Designing a minibinder against a Gls24-family stress response protein

Asn25 is the most distinctive residue of this site: a polar side chain at the end of a target helix, next to the oily face formed by Val15, Ile19 and Ile22. A binder here has to satisfy both. The target is an Asp23/Gls24 family envelope stress response protein from the Terrabacteria group, possibly one domain of it.

Target sequence: MTELNVDGMALAPGVVETIVSIAANEVEGVACIGPSTTSGLRSVFGSKPTTQGIEITVGEDDKLQISIRVDVYYGFVLPDLAASIRQAISDAVTSQVGIPVGAVDVYIDGMQFAR

The starting design is a 94-residue helical minibinder. Its helix 3 and helix 4 lie on the site, and the loop between them reaches Asn25.

Starting design: SLSDSEVMLKLAKYVKKGEKIVKKKKPDKKKLAKILEKQIKLIDKNGVQSRFLSIVQFALKKVKRNPKKIVQNYELLQLVFNDSEEFQEVLKSQ

In silico complex, binder last:
Amino acid sequence: MTELNVDGMALAPGVVETIVSIAANEVEGVACIGPSTTSGLRSVFGSKPTTQGIEITVGEDDKLQISIRVDVYYGFVLPDLAASIRQAISDAVTSQVGIPVGAVDVYIDGMQFAR
Amino acid sequence: SLSDSEVMLKLAKYVKKGEKIVKKKKPDKKKLAKILEKQIKLIDKNGVQSRFLSIVQFALKKVKRNPKKIVQNYELLQLVFNDSEEFQEVLKSQ
């Protein structure tokens, strides 16, 4: 992902992805961001994780195009959950990054039982 | 109130403690929550004048609102901390 320029300052790709990840994780029903068994093992051994499962690009209209892959808990109405995730991400990115969000595509890759 | 540089110095001490906690085989969520609270209070008390601290403040508060995922969300904060050259220099000085 290329650097994003906000108010004349470049933002590193990891900062925007972190905002997206944390906002999505706040939504009830989201278990985790992206399926990544390799990243989990590297975190245990001291490697820092990346925000796998998130892709951010700048569209032709200069708006952010965001896609996110999540695992969710059983027991939620998936279209409603996806809409909640889209809204949480759009709100967080708009307020913190200041670049308009063109789309947020939510992919539900798996399901888990709640703990 | 403290300047942004002074806030970063104090923040760096908490960040190092939080990093040690999340690297453990079974991270202690209570200790991590206490460190998170101290980081939030530090920034709230002194205000925010930089984009870095504004993003950190936002992210810390969101992590606090979701205590069930505190470990994984705190690990994600490392991406924010690592992307500030000024803050990384402060961390090295610790």

Structures and binding effects alike are computed predictions here, not measurements. The starting design is the first parent, and each mutant is compared with the parent of its moment.

Mutant 1 carries the swap F58V. In the parent, Phe58 on binder helix 3 packs against the target's Ala92 and Gln96. The mutant is expected to be a weaker binder, so the parent stays. The model does not settle on a placement for Val58, so its new contacts are unknown. A likely reason is size: valine offers much less surface than a phenylalanine ring.

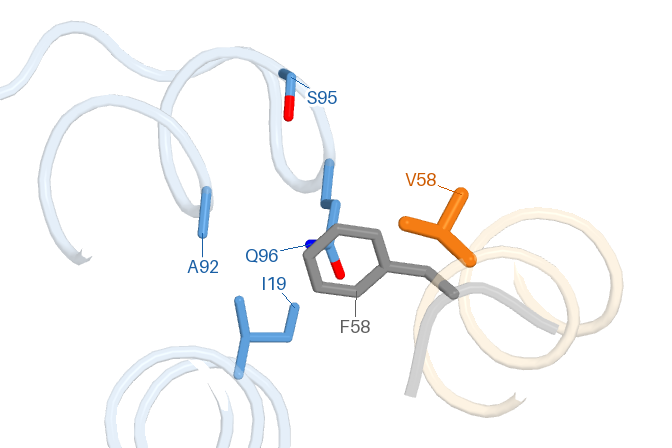
Close-up of the swap F58V, with the old side chain in gray, the new one in orange, and target residues Ile19, Ala92, Ser95 and Gln96 in blue. Throughout, dashed lines are the polar contacts of just the one model drawn; the discussion ignores those that don't recur across predictions.

Mutant 2 carries K69R, in the binder's loop. Lys69 hydrogen-bonds to the side chain of target Asn25 and to the backbone of Asn25 and Val30, and it packs against Asn25 and Ala31. With arginine there, the design is expected to be a weaker binder, and the parent is kept. No reliable new contacts can be read. Charge is preserved, so the larger arginine head group may be what suits this spot poorly.

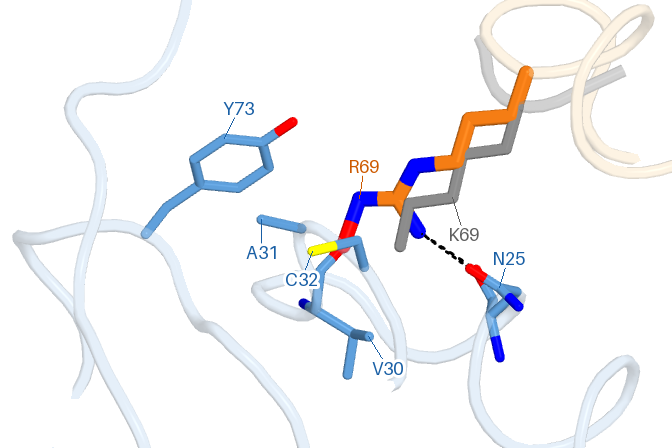
Close-up of the swap K69R, with target residues Asn25, Val30, Ala31, Cys32 and Tyr73.

Mutant 3 carries L77F on binder helix 4. Leu77 only grazes the target's Thr18 and Ile22. A weaker binder is expected, and the swap is dropped. Where Phe77 would sit remains unclear in the model. The ring may simply be too bulky for this place, though the contacts cannot confirm it.

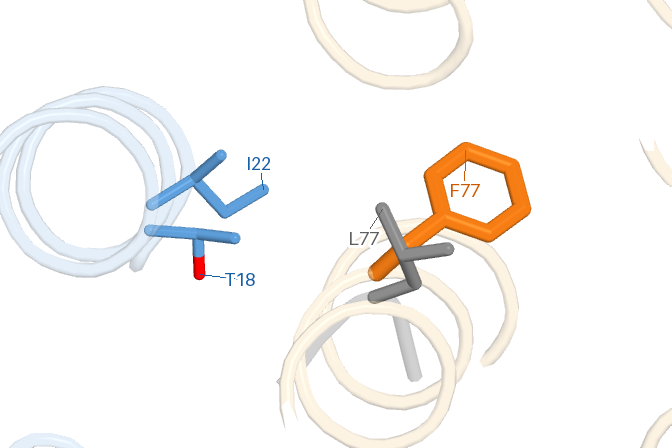
Close-up of the swap L77F, with target residues Thr18 and Ile22.

Mutant 4 carries R51Q. Arg51, on binder helix 3, forms a salt bridge with target Asp7, hydrogen-bonds to the backbone of Gln96, and packs against Val6. The mutant is expected to be the weaker binder of the two, leaving the parent in place. The predicted position of Gln51 is too uncertain to describe. Glutamine is polar but uncharged, so losing the salt bridge with Asp7 probably matters.

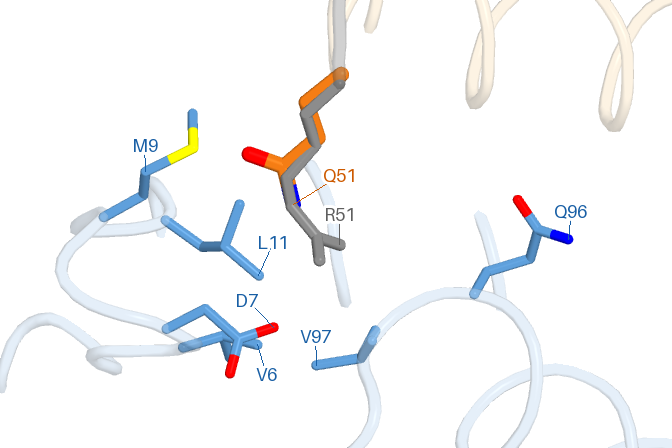
Close-up of the swap R51Q, with target residues Val6, Asp7, Met9, Leu11, Gln96 and Val97.

Mutant 5 tries R51M at the same position, where the parent's arginine still holds Asp7, the Gln96 backbone and Val6. Compared with that parent, it is expected to be a weaker binder and is not carried forward. Its new contacts cannot be trusted either. Methionine could keep some greasy packing but has no charge to offer Asp7, which is a plausible cause.

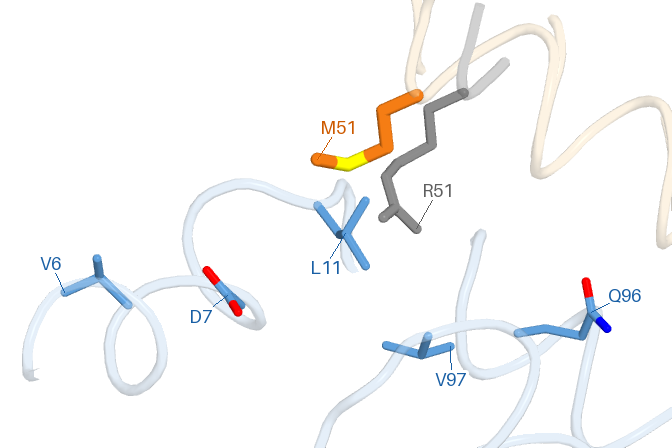
Close-up of the swap R51M, with target residues Val6, Asp7, Leu11, Gln96 and Val97.

Mutant 6 carries K62H. Lys62 on binder helix 3 packs against target Ile22 and Glu26 and forms a salt bridge with Glu26. This swap, too, is expected to give a weaker binder, and the parent remains. The model leaves the histidine's contacts unresolved. Histidine is shorter than lysine and mostly uncharged at neutral pH, so it is probably a poorer partner for Glu26.

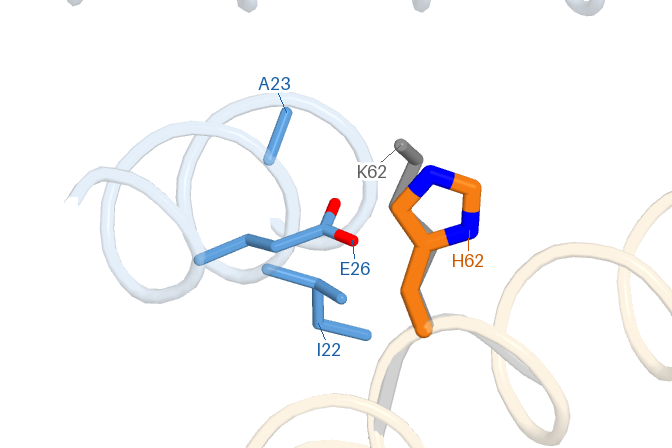
Close-up of the swap K62H, with target residues Ile22, Ala23 and Glu26.

Mutant 7 carries I55F. Ile55, on binder helix 3, packs against the target's Val15 and Ile19. The larger side chain is expected to make a weaker binder, so isoleucine is retained. No dependable placement emerges for Phe55. Both residues are hydrophobic, which points to size or shape as the likelier problem.

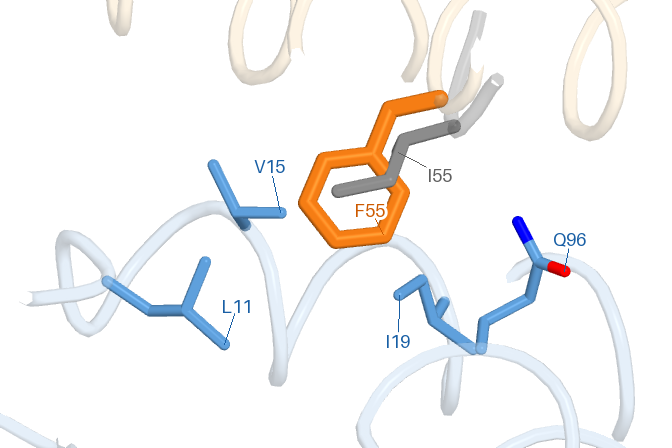
Close-up of the swap I55F, with target residues Leu11, Val15, Ile19 and Gln96.

Mutant 8 carries V80Y. Val80 on binder helix 4 packs against target Thr18. Tyrosine here is expected to be a weaker binder's choice, and the parent is unchanged. What Tyr80 would touch is not clear from the model. The side chain is both much bigger and more polar than valine, and either property could be at fault.

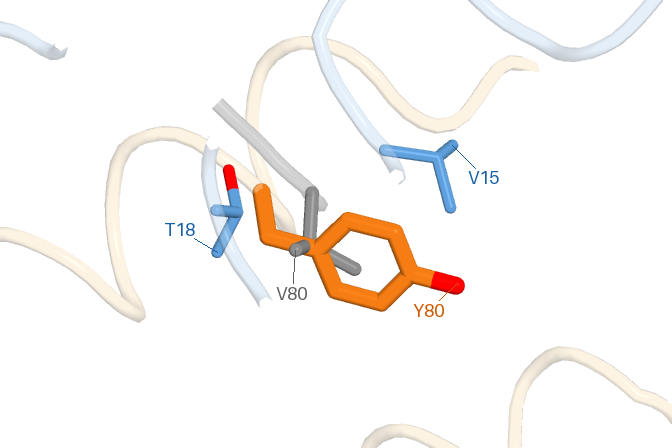
Close-up of the swap V80Y, with target residues Val15 and Thr18.

Mutant 9 returns to position 55 with I55E, replacing the isoleucine that packs against target Val15 and Ile19. It is expected to be a weaker binder than the parent, which stays. The contacts of Glu55 are not reliably predicted. A negative charge facing two hydrophobic residues is a likely penalty.

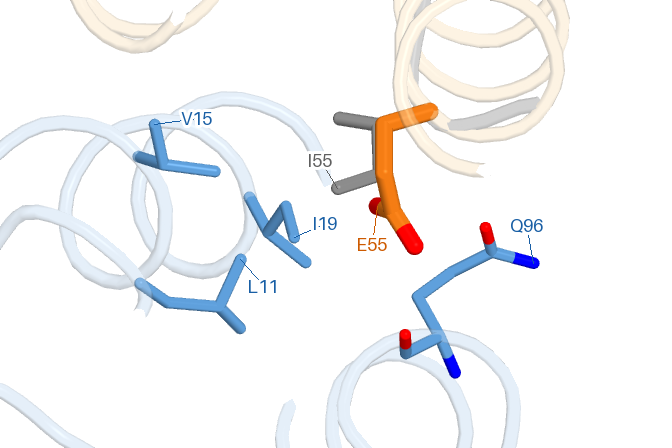
Close-up of the swap I55E, the variant laid onto the earlier design's pose, with target residues Leu11, Val15, Ile19 and Gln96.

Mutant 10 returns to the loop with K69F. Lys69 still makes its hydrogen bonds to target Asn25 and the Val30 backbone, and packs against Asn25 and Ala31. Again the mutant is expected to be a weaker binder, and lysine is kept. Phe69 has no clear resting place in the model. Phenylalanine's side chain cannot hydrogen-bond as lysine's does, a probable reason for the loss.

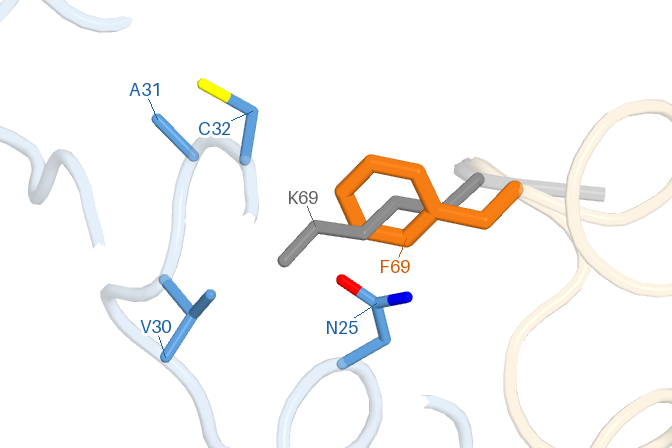
Close-up of the swap K69F, with target residues Asn25, Val30, Ala31 and Cys32.

Mutant 11 carries K23R on binder helix 1, away from the main contact surface. Lys23 has no steady contact with the target. Even so, the mutant is expected to be a weaker binder, and the parent holds. No firm contacts can be assigned to Arg23, and nothing in the interface explains the result.

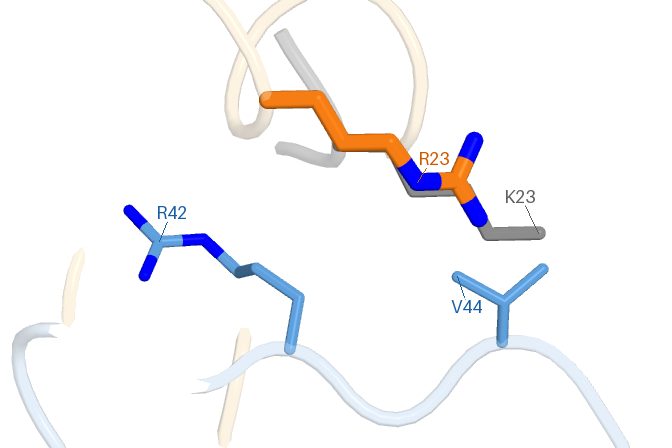
Close-up of the swap K23R, with target residues Arg42 and Val44.

Mutant 12 carries F58Y, revisiting the phenylalanine that packs against target Ala92 and Gln96. It is expected to bind about as well as the parent, which is not replaced. Tyr58 packs against Gln96 but no longer Ala92; elsewhere, binder Val63 loses its packing on Ile22 and Asp83 its packing on Ala12. Keeping an aromatic ring may be what lets this swap hold level.

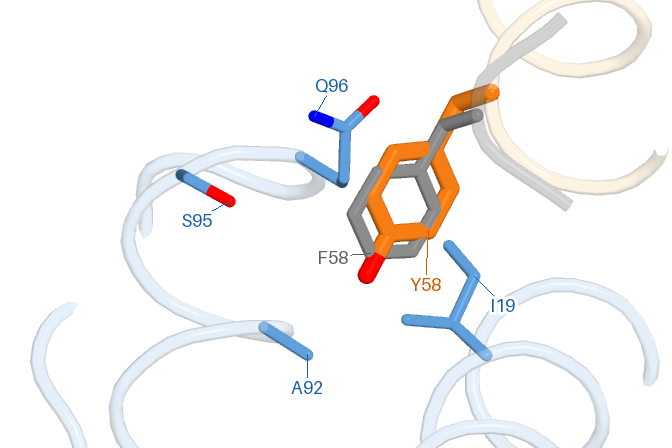
Close-up of the swap F58Y, with target residues Ile19, Ala92, Ser95 and Gln96.

Mutant 13 carries V80L, at the helix 4 position where valine packs against target Thr18. This one is expected to be a stronger binder, and it becomes the new parent. Leu80 packs against Val15 as well as Thr18. Nearby, binder Leu76 gains packing on Ser21 and Ile22, and Asp83 gains a hydrogen bond to the Gly14 backbone. Leucine's extra hydrophobic bulk probably helps it reach both residues.

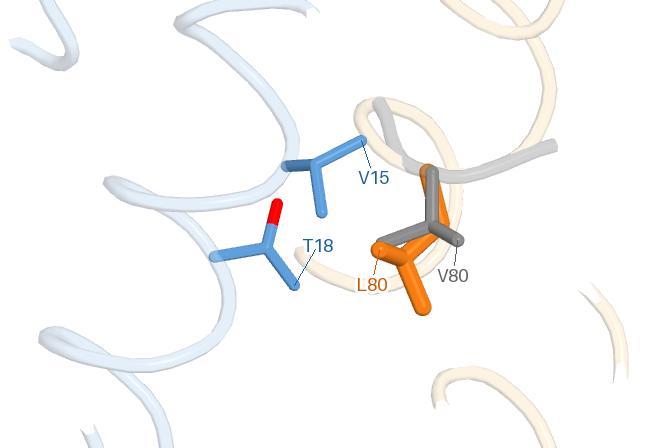
Close-up of the swap V80L, with target residues Val15 and Thr18.

Mutant 14 starts from that new parent and carries L80F, replacing the leucine that packs against target Val15 and Thr18. It is expected to be a far weaker binder, so Leu80 stays. The model gives no trustworthy contacts for Phe80. As phenylalanine is hydrophobic too, its larger, flat ring is the likelier misfit.

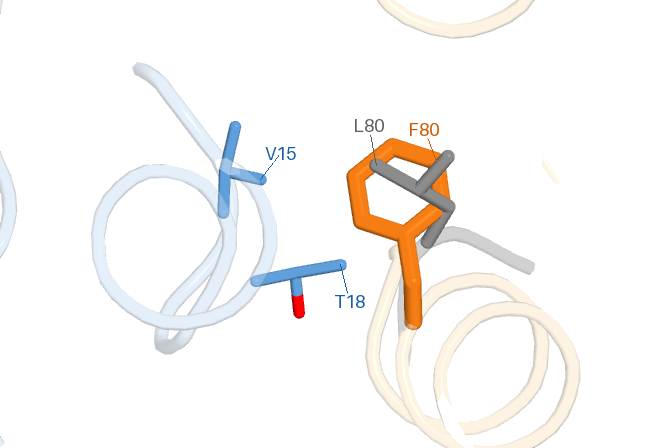
Close-up of the swap L80F, with target residues Val15 and Thr18.

Mutant 15 carries A59L on binder helix 3. Ala59 has only a glancing contact with target Ile22. The mutant is expected to be a far stronger binder and takes over as the parent. Leu59 packs against Ile19 and Ile22, while Lys69 loses its packing on Ala31 and Asp83 its hydrogen bond to the Gly14 backbone. The added hydrophobic surface probably outweighs those losses.

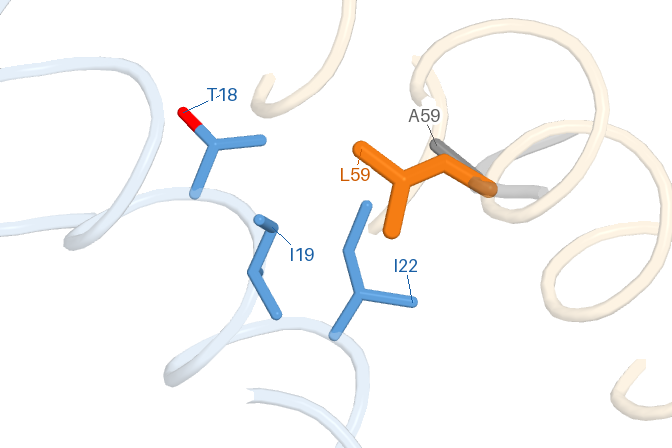
Close-up of the swap A59L, with target residues Thr18, Ile19 and Ile22.

Mutant 16 carries L79W on binder helix 4. In the current parent, Leu79 lies loosely near target Lys48, Thr50 and Thr51. The mutant is expected to bind about equally well, and the parent is retained. Trp79 packs against Ser47 and Lys48. The larger ring finds new contacts, but they seem to add little overall.

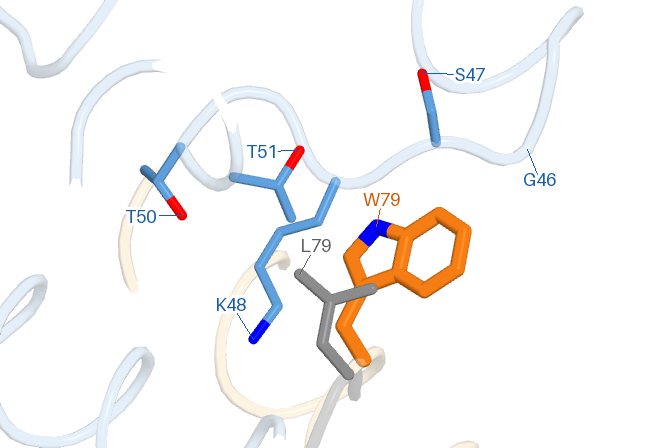
Close-up of the swap L79W, with target residues Gly46, Ser47, Lys48, Thr50 and Thr51.

Mutant 17 carries L79K, replacing the same loosely placed leucine near Lys48, Thr50 and Thr51. No real difference in binding is expected, and the parent stands. Lys79 makes no steady contact with the target. Since the leucine contributed so little, there was probably little to lose.

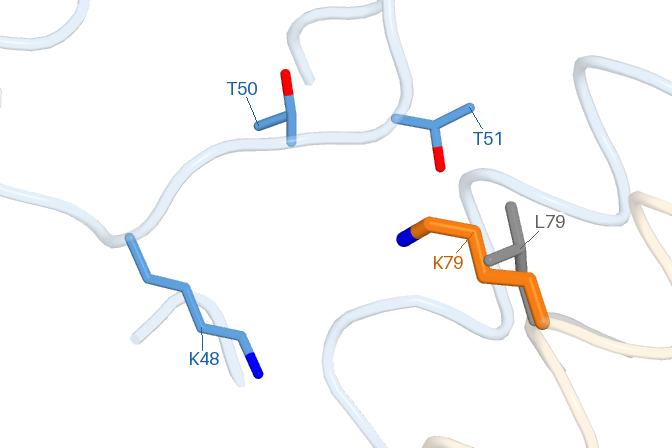
Close-up of the swap L79K, with target residues Lys48, Thr50 and Thr51.

The best design overall is therefore the parent left by mutant 15: the starting design plus V80L and A59L. It is expected to be a far stronger binder than the start.

Final design: SLSDSEVMLKLAKYVKKGEKIVKKKKPDKKKLAKILEKQIKLIDKNGVQSRFLSIVQFLLKKVKRNPKKIVQNYELLQLLFNDSEEFQEVLKSQ

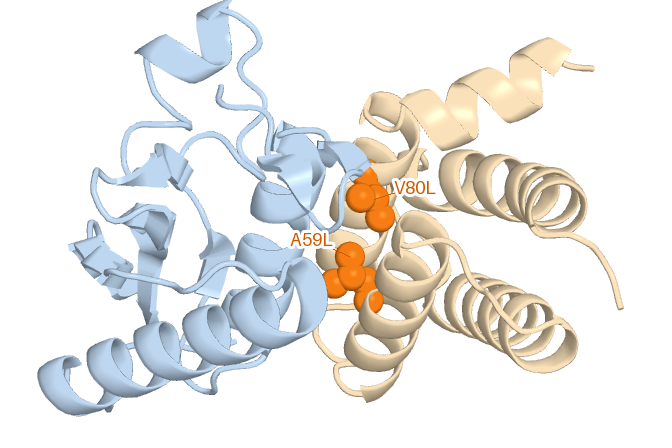
The whole final complex, with the target in pale blue, the binder in pale orange, and the side chains that differ from the start shown as orange spheres.

What this target wants from a binder, as far as the predictions go, is a hydrophobic center with well-placed polar contacts around it. The center is the target's Val15, Thr18, Ile19 and Ile22. The predictions favor leucine at binder positions 59 and 80 and isoleucine at 55. Size matters as much as greasiness: leucine beats valine at 80, but tyrosine and phenylalanine both fare worse there, as does phenylalanine at 55 and 77. Glutamate at 55 is also disfavored.

At position 58, beside Ala92 and Gln96, an aromatic side chain looks best; tyrosine matches phenylalanine, while valine falls short. Around the rim, the predictions favor arginine at 51 facing Asp7 and lysine at 62 facing Glu26. Lysine at 69 suits Asn25 and the Val30 backbone better than arginine or phenylalanine. Binder Arg65, Asn66 and Asn73 also make polar contacts with Glu26 or Asn25, but no swap tests them.

Position 79 tolerates leucine, tryptophan or lysine with little predicted change, so it offers freedom but no clear gain. The predicted loss from K23R remains unexplained and is best treated as a caution, not a rule.